Mutational analysis of a nanobody designed against an antirepressor C-terminal domain

The starting design was a 114-residue nanobody (VHH) modelled against an antirepressor protein C-terminal domain-containing protein from Bacillota. Residues are numbered sequentially along each chain, without an antibody numbering scheme.

Target sequence: MNDVLNVTATQIDDMKHCIGFAIQRVKRGKYKAYRNRYIASDDNRGWDDLVSKGLARKQSFKNGSGENPQLYYLSEEGFRFLGGLLEVKITEMD

Starting design: QVQLVESGGGLVQAGGSLRLSCAASGSIFSDNFVGWYRQAPGKQRELVAAILEGGKIEYADSVKGRFTLSRDNAKNTVYLQMNSLKPEDTAVYYCNVIRVREYWGQGTQVTVSS

In silico complex, binder last:
């Protein structure tokens, strides 16, 4: 086992939600993702861990009122990692 | 395959206006993150304006009140209206879309002279 890519069940659920994954949409071992986004109201520890592991990226929308919304999304490596765990090939919907 | 093409950059005097366009070769702007970034020489690329989930538009503090982001889904185009331009707005401006993969345009140069 490669401990470098150790993630929690909650992180896996968040990655699935990020791309809209649903088992009923898997066809012939393939999932065609239609989105890649997770908006957090502030820095998110679980997502920041995924970023540090190269599985996700983030963009910050800090505003003048002190709000700190974050956009998280899967990297290419994140797609490969999640696809490996779910035993599906993840591609972009046409 | 989606391609993004920025246009509308150029040389303008301080206080002037420019309208940047980002045209897509396909319908990718609806319900996706759309952002305008800029990069000045020797600086990191920074977010200028974005359309977030739900259609909320956010602006960097440095451009609030001067820049307006808008989207025309029928034309597969987003716009950045830049008013009251300042020399510090000089940069290459990039259009970015995150549908599932990241898409970036080639950039368009904006130069604001004093």
């Amino acid at each position: 086992m490669n401990d470098v890519l150790n993630v929690t069940a909650t992180q896996i659920d968040d990655m699935k939600h990020c791309i809209g994954f649903a088992i009923q949409r898997v066809k012939r071992g393939k999932y065609k993702a239609y989105r890649n986004r997770y908006i957090a109201s502030d820095d998110n520890r679980g997502w920041d861990d995924l970023v540090s592991k190269g599985l996700a990226r983030k963009q910050s929308f800090k505003n003048g009122s002190g709000e700190n919304p974050q956009l998280y999304y899967l990297s290419e490596e994140g797609f490969r990692f999640l696809g490996g765990l779910l035993e599906v090939k993840i591609t972009e919907m046409d | 395959q989606v391609q993004l093409v920025e246009s509308g950059g150029g040389l303008v005097q301080a206080g002037g206006s420019l309208r940047l366009s980002c045209a897509a070769s396909g319908s990718i702007f609806s319900d996706n993150f759309v952002g305008w970034y800029r990069q000045a020489p020797g600086k990191q690329r920074e977010l200028v304006a974005a359309i977030l989930e739900g259609g909320k538009i956010e602006y960097a503090d440095s451009v609030k009140g001067r820049f307006t982001l808008s989207r025309d889904n029928a034309k597969n185009t987003v716009y950045l209206q830049m008013n009251s331009l300042k020399p510090e707005d000089t940069a290459v401006y990039y259009c970015n879309v995150i549908r599932v993969r990241e898409y970036w345009g080639q950039g368009t140069q904006v130069t604001v002279s004093s």

The binder's CDR3 lay against target Asn36, Tyr73, Phe79 and Glu92, with salt bridges to Arg57, Glu76 and Glu92. Nearby, binder Phe33 (CDR1), Leu47 (framework) and Leu52 (CDR2) gathered around target Phe61. All structures and effects on binding were computed, and none was measured. Mutations were made in the binder, each time in the best sequence so far (the working design); the residues they contacted belong to the target.

Mutant 1 carried L52F in CDR2, where the leucine rested against Phe61. This mutation appeared plainly favorable to predicted binding and entered the working design. Phe52 reached Ile39, Pro69 and Leu71 as well as Phe61, suggesting that the larger ring filled this hydrophobic patch more completely.

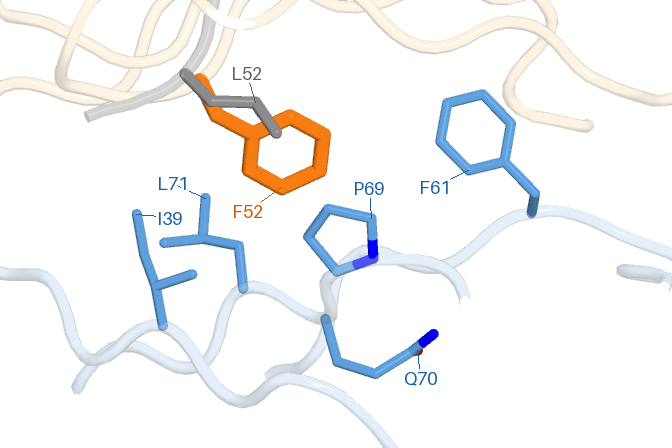
L52F beside target Ile39, Phe61, Pro69 and Leu71, with the old side chain gray, the new one orange and target residues blue. Dashes in these pictures mark polar contacts in a single prediction; the description keeps to bonds found in a majority of the models.

Mutant 2 combined F33K, A50M, Y59I and E102W. Phe33 contacted Gln59 and Leu71, Ala50 and Tyr59 (CDR2) grazed Phe61, and Glu102 (CDR3) bonded to Arg57 and Tyr73. The variant was dropped, being predicted to bind far worse. No reliable pose emerged; a charge beside Leu71 and the loss of the acid facing Arg57 were both plausible causes.

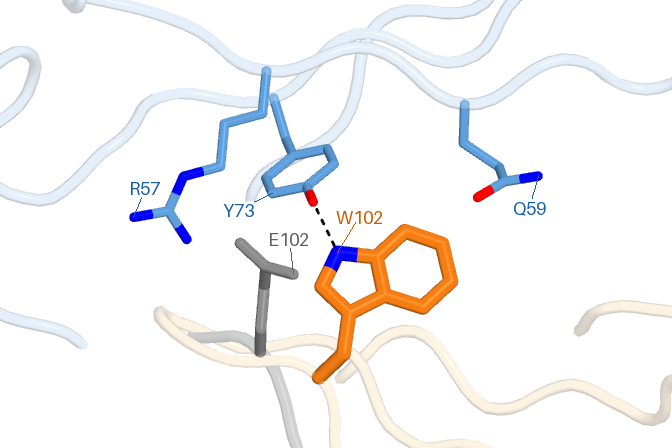
E102W with target Arg57, Gln59 and Tyr73.

Mutant 3 carried R99V in CDR3. Arg99 paired backbones with Asn36, formed a salt bridge with Glu92 and hydrogen-bonded to the Met93 backbone. With this mutation, binding was predicted to be much poorer, and the complex could not be modelled with confidence. Valine cannot make the polar side-chain bonds, which this design probably relied on.

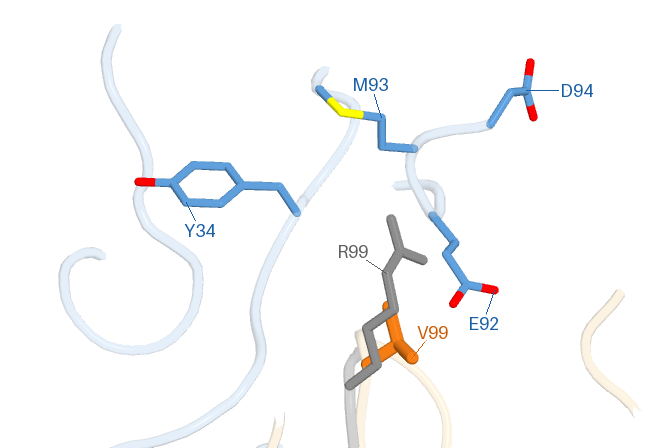
R99V with target Tyr34, Glu92 and Met93.

Mutant 4 combined F52L, I57T and R99H. Phe52 covered the hydrophobic patch, Ile57 (CDR2) had no steady partner, and Arg99 held Glu92 and Met93. Modelled engagement of the target waned sharply. Leu52 touched only Phe61, while His99 hydrogen-bonded to Glu92 but lost the salt bridge and the Met93 bond. Both losses probably mattered.

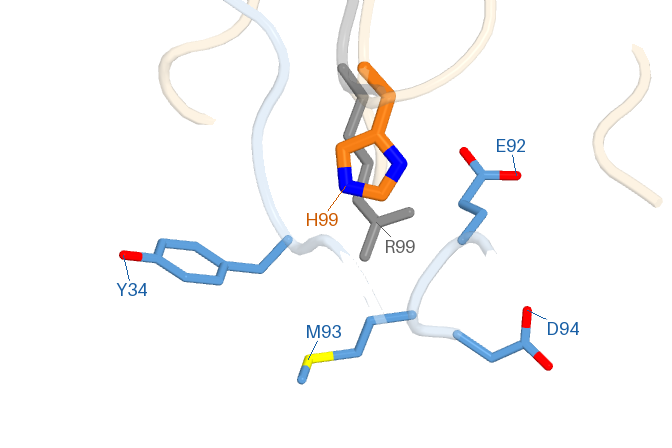
R99H with target Glu92, Met93 and Asp94.

Mutant 5 combined A50G, E58L, Y59F and R101K. Ala50 and Tyr59 brushed Phe61, Glu58 (CDR2) lay on Phe61 and Pro69, and Arg101 (CDR3) paired with Glu76. The set was unfavorable for predicted binding. The three CDR2 replacements kept similar contacts, but Lys101 lacked the Glu76 salt bridge and Phe52 left Pro69, either of which might explain the decline.

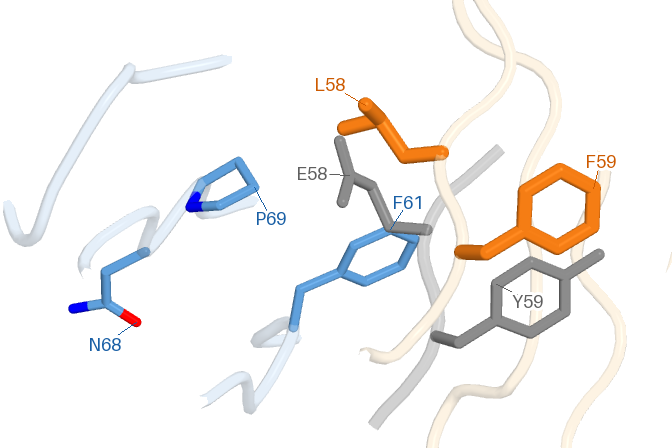
E58L and Y59F with target Phe61, Asn68 and Pro69.

Mutant 6 combined A50D, F52Y, R101L and Y103T. Ala50 and Phe52 faced Phe61, Arg101 paired with Glu76, and Tyr103 (CDR3) hydrogen-bonded to Glu92. On this prediction, the mutations would make binding far weaker. No dependable pose was found. Adding polar groups at the hydrophobic patch while removing partners for the target's glutamates may have been doubly costly.

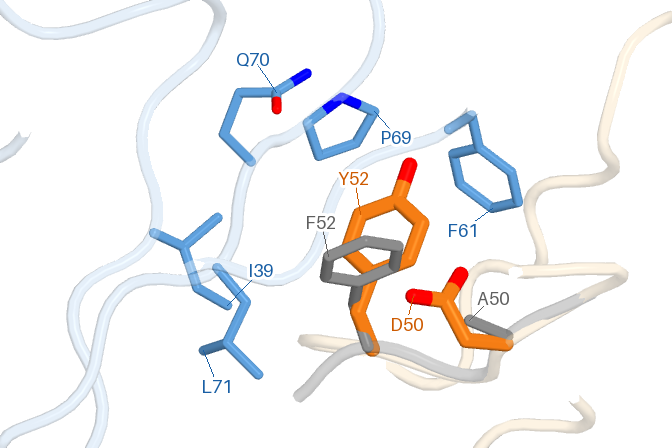
F52Y and A50D laid onto the earlier design's pose, with target Ile39, Phe61, Pro69 and Leu71.

Mutant 7 combined F29N, R99V and V100L. Phe29 (CDR1) had no steady contact, Arg99 held Glu92 and Met93, and Val100 (CDR3) nestled among Ala33, Tyr34, Arg35, Asn36, Phe79 and Glu92. Together the mutations seemed favorable to predicted binding, and the mutant became the working design. Asn29 hydrogen-bonded to the Tyr34 backbone, and binder Asp31 engaged Tyr34, Arg35 and Arg37. Leu100 reached Thr91 and added a backbone bond to Glu92, while Val99 kept the Asn36 pairing. Since R99V alone had fared badly, the other two mutations, singly or jointly, presumably compensated.

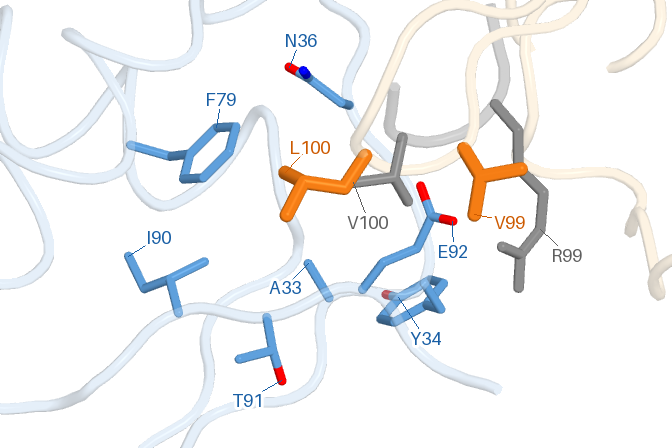
V100L and R99V with target Ala33, Asn36, Phe79, Thr91 and Glu92.

Mutant 8 combined D31L, I98V and E102D. Asp31 (CDR1) formed salt bridges with Arg35 and Arg37, Ile98 (CDR3) leaned on Asn36 and Tyr73, and Glu102 bonded to Arg57 and Tyr73. The variant was set aside, with much worse predicted binding and no trustworthy pose. Leucine cannot pair with arginines, and the shorter CDR3 side chains may have fallen short of Tyr73.

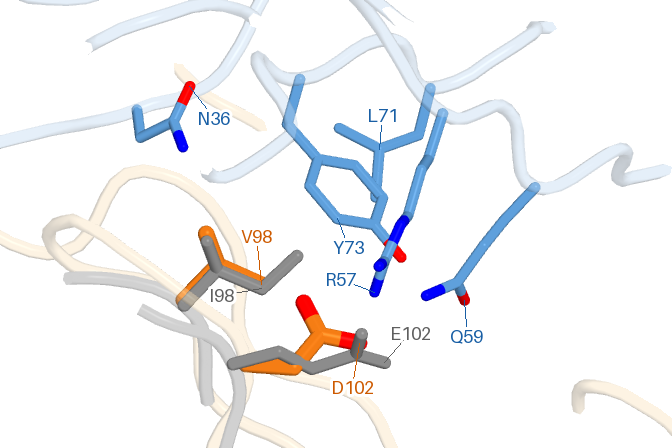
E102D and I98V laid onto the earlier design's pose, with target Asn36, Arg57 and Tyr73.

Mutant 9 combined F52I, E58M, V99R and L100V. Phe52 covered Ile39, Phe61 and Pro69; Glu58 touched Phe61 and Asn63, close to the like-charged Glu67; Val99 and Leu100 lay along Asn36 and Glu92. With these mutations, binding was expected to be poorer. Met58 lay on Phe61 and Pro69 and Arg99 regained its bonds, but Ile52 kept only Ile39 and Val100 lost Thr91. Reduced packing probably outweighed the restored salt bridge.

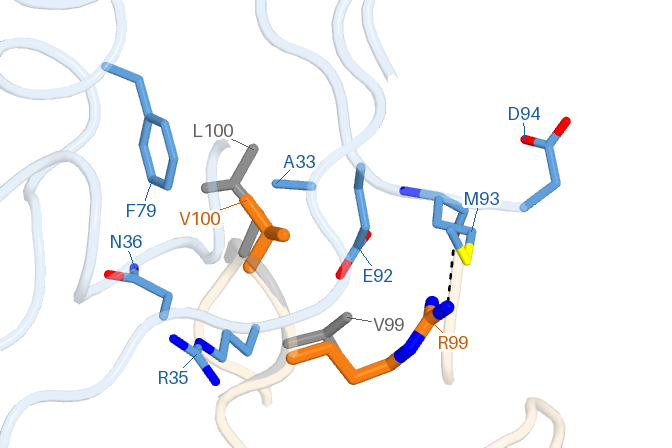
L100V and V99R with target Ala33, Phe79, Glu92 and Met93.

Mutant 10 combined Y59V, R101K and Y103M. Tyr59 paired backbones with Gly64, and Arg101 (through its backbone) and Tyr103 hydrogen-bonded to Glu92. Predicted engagement weakened. Val59 only skimmed Phe61 and Asn63, and neither Lys101 nor Met103 kept a steady contact, suggesting a looser hold around Glu92.

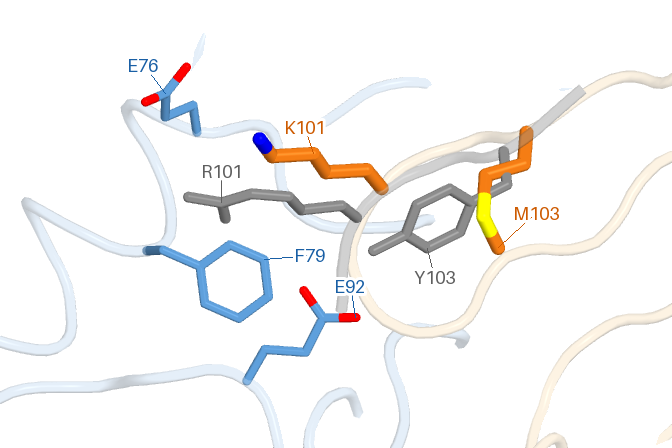
R101K and Y103M with target Glu76, Phe79 and Glu92.

Mutant 11 combined N29S, N96D, I98L and Y103W. Asn29 bonded to the Tyr34 backbone, Asn96 (CDR3) grazed Gln59, Ile98 touched Asn36 and Tyr73, and Tyr103 bonded to Glu92. The combination was strongly unfavorable for predicted binding. It gave no credible pose, so contacts could not explain why such fairly conservative changes cost so much.

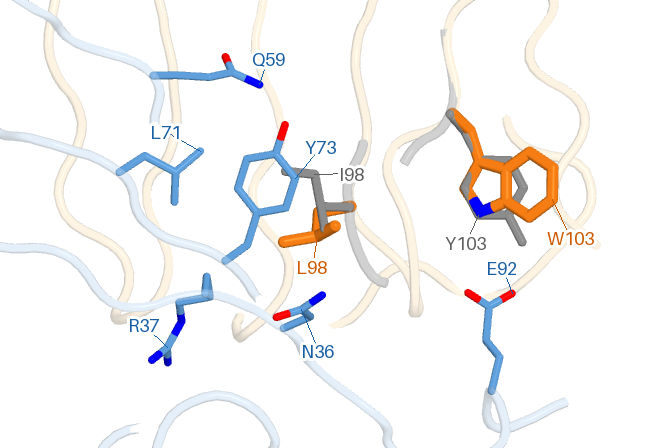
I98L and Y103W laid onto the earlier design's pose, with target Asn36, Tyr73 and Glu92.

Mutant 12 combined E53S, G55D and E58I in CDR2 with V99R. Glu53 lay against Ile39, Gly55 had no steady partner, Glu58 touched Phe61 and Asn63 near Glu67, and Val99 contacted Asn36 and Glu92. By this prediction binding would be stronger, and the mutant became the working design. Ser53 hydrogen-bonded to Arg37, Asp55 made no lasting contact, and Ile58 lightly touched Phe61 and Pro69. Arg99 recovered Glu92 and Met93, now with Phe52 and Leu100 in place, and binder Asn96 bonded to Gln59. The restored salt bridge and reduced repulsion from Glu67 may both have helped.

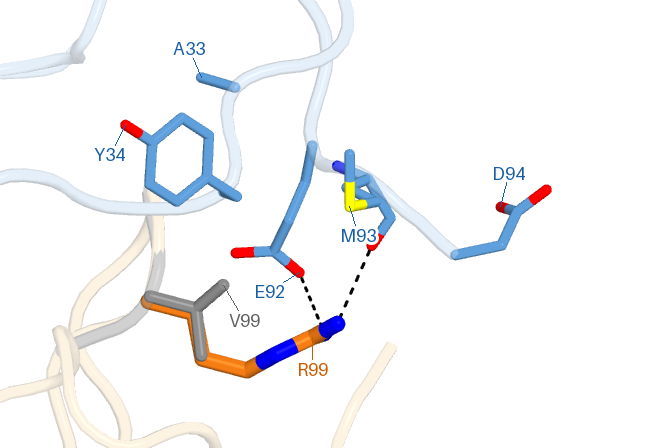
V99R with target Glu92, Met93 and Asp94.

Mutant 13 combined N29S, F52L, S53G and I98P. Asn29 and Ser53 hydrogen-bonded to Tyr34 and Arg37, respectively, Phe52 covered Ile39 and Phe61, and Ile98 rested on Tyr73. The set appeared highly unfavorable to predicted binding, and the pose was uncertain. Besides the loss of the Phe52 ring, proline may have distorted the binder backbone approaching Asn36.

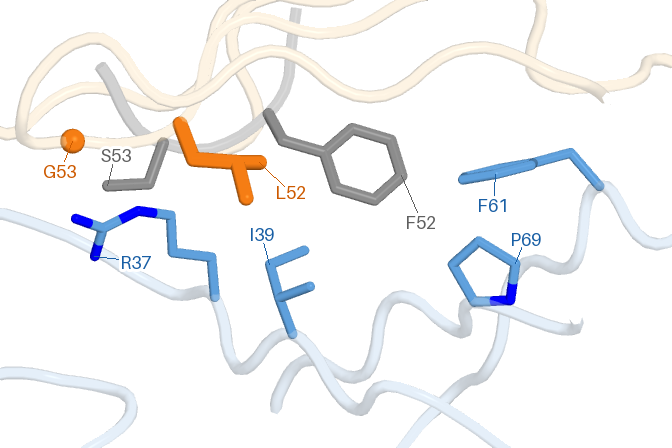
F52L and S53G with target Arg37, Ile39 and Phe61.

Mutant 14 combined D31S, F52I, I98T and L100I. Asp31 engaged Tyr34, Arg35 and Arg37, Phe52 covered Ile39 and Phe61, Ile98 touched Tyr73, and Leu100 sat among Ala33, Phe79 and Ile90 with backbone bonds to Asn36 and Glu92. The variant was dropped for far worse predicted binding. Ile52 kept its partners and Thr98 added a bond to Gln59, but Ser31 disengaged, CDR1 lost its bonds to Tyr34, and Ile100 lost both backbone bonds. Branching close to the backbone seemed an insufficient explanation, since Val100 had made those bonds in mutant 9.

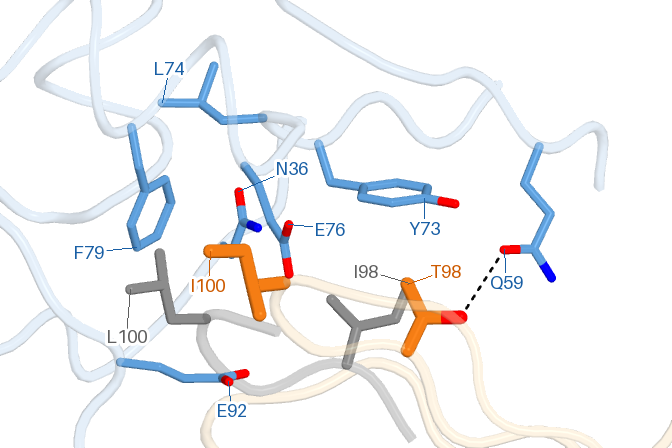
L100I and I98T with target Asn36, Gln59, Tyr73, Phe79 and Glu92.

Mutant 15 combined N32Y, F33V, I98K and E102P. Asn32 (CDR1) bonded to the Tyr34 backbone, Phe33 touched Phe61 and Leu71, and Ile98 and Glu102 met Tyr73. With these mutations, binding was likely to be much poorer in the model. The pose shifted: Val33 kept its partners and Lys98 reached Asn36 and Leu71, but Tyr32 and Pro102 disengaged, probably removing anchors in both loops.

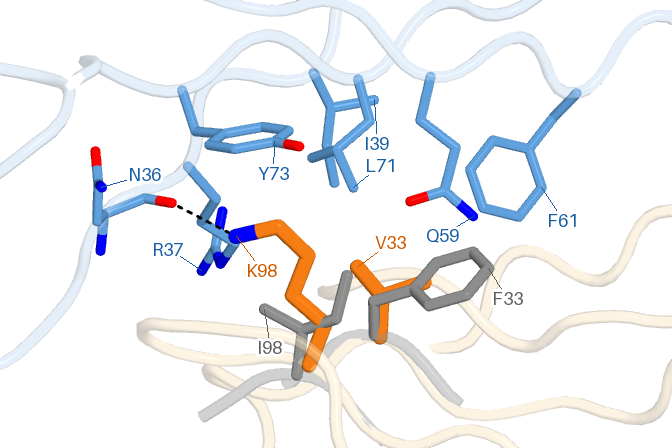
I98K and F33V, with the old binder laid onto the new pose, beside target Asn36, Phe61, Leu71 and Tyr73.

Mutant 16 combined F52L, I98P and L100I, at residues that contacted Ile39 and Phe61, Tyr73, and the pocket around Phe79, respectively. Computed engagement fell steeply. No reliable pose was obtained, perhaps because all three packing sites were disturbed at once.

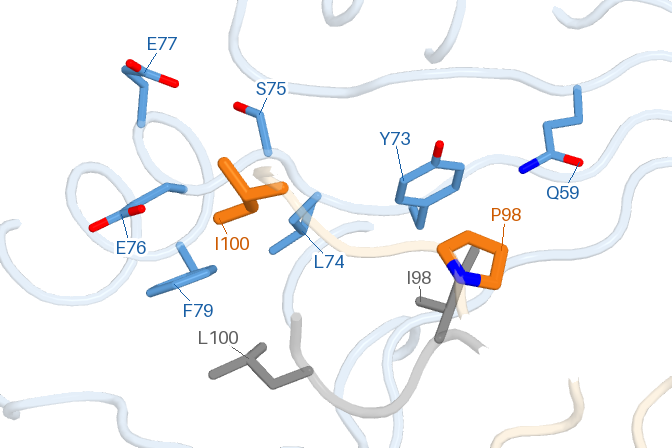
L100I and I98P laid onto the earlier design's pose, with target Tyr73, Glu76 and Phe79.

Mutant 17 carried A50F, where the alanine only brushed Phe61. A50F was unfavorable for predicted binding. Phe50 packed against Phe61, but binder Phe52 lost that contact and Asn96 lost its bond to Gln59. The added ring apparently competed for an occupied surface.

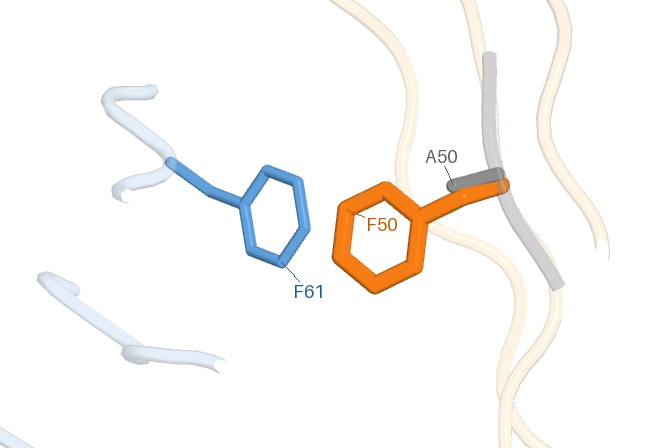
A50F with target Phe61.

Mutant 18 combined F52I, R99K and L100Y. Phe52 covered Ile39 and Phe61, Arg99 held Glu92 and Met93, and Leu100 filled the pocket around Phe79. The prediction was for much weaker binding. Ile52 kept its partners, but Lys99 lacked the salt bridge, and Tyr100 bonded to the Ile90 backbone while losing packing on Ala33 and Asn36. Weaker charge pairing and a poorer fit may both have contributed.

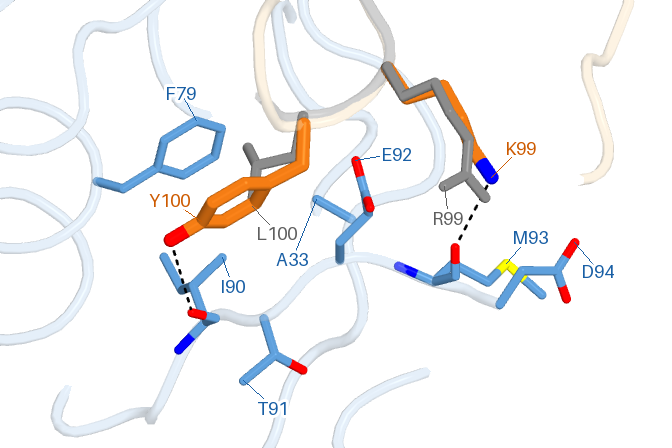
L100Y and R99K with target Ala33, Phe79, Ile90, Glu92 and Met93.

Mutant 12 was the best design overall, with a confidently modelled interface and far better predicted binding than the start. It carried F29N, L52F, E53S, G55D, E58I and V100L, with Arg99 restored.

Final design: QVQLVESGGGLVQAGGSLRLSCAASGSINSDNFVGWYRQAPGKQRELVAAIFSGDKIIYADSVKGRFTLSRDNAKNTVYLQMNSLKPEDTAVYYCNVIRLREYWGQGTQVTVSS

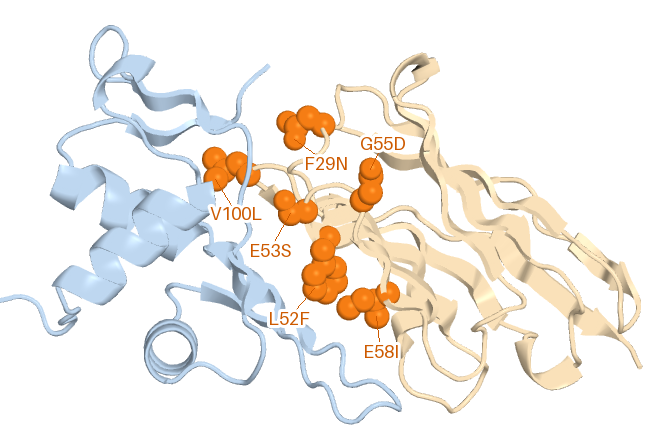
The final complex, with the target pale blue, the binder pale orange and side chains that differ from the start as orange spheres.

On this target, the predictions favored phenylalanine at binder position 52, against target Ile39 and Phe61, the only gain isolated by a single mutation. In CDR3 they favored backbone bonds to target Asn36 and Glu92, with Leu100 in the Ala33, Phe79 and Ile90 pocket. Arg99 opposite Glu92 was preferred, although valine was tolerated alongside Asn29 and Leu100. Combined mutants pointed less firmly to Ile98 and Glu102 on target Tyr73, Arg101 near Glu76 and Tyr103 on Glu92. They also suggested small polar CDR1 residues: Asn29 and Asn32 for the target's Tyr34 backbone, and Asp31 for Arg37. The predictions disfavored a bulky ring at position 50, and combinations that replaced Phe52 or Ile98 or stripped away the partners of the target's charged residues.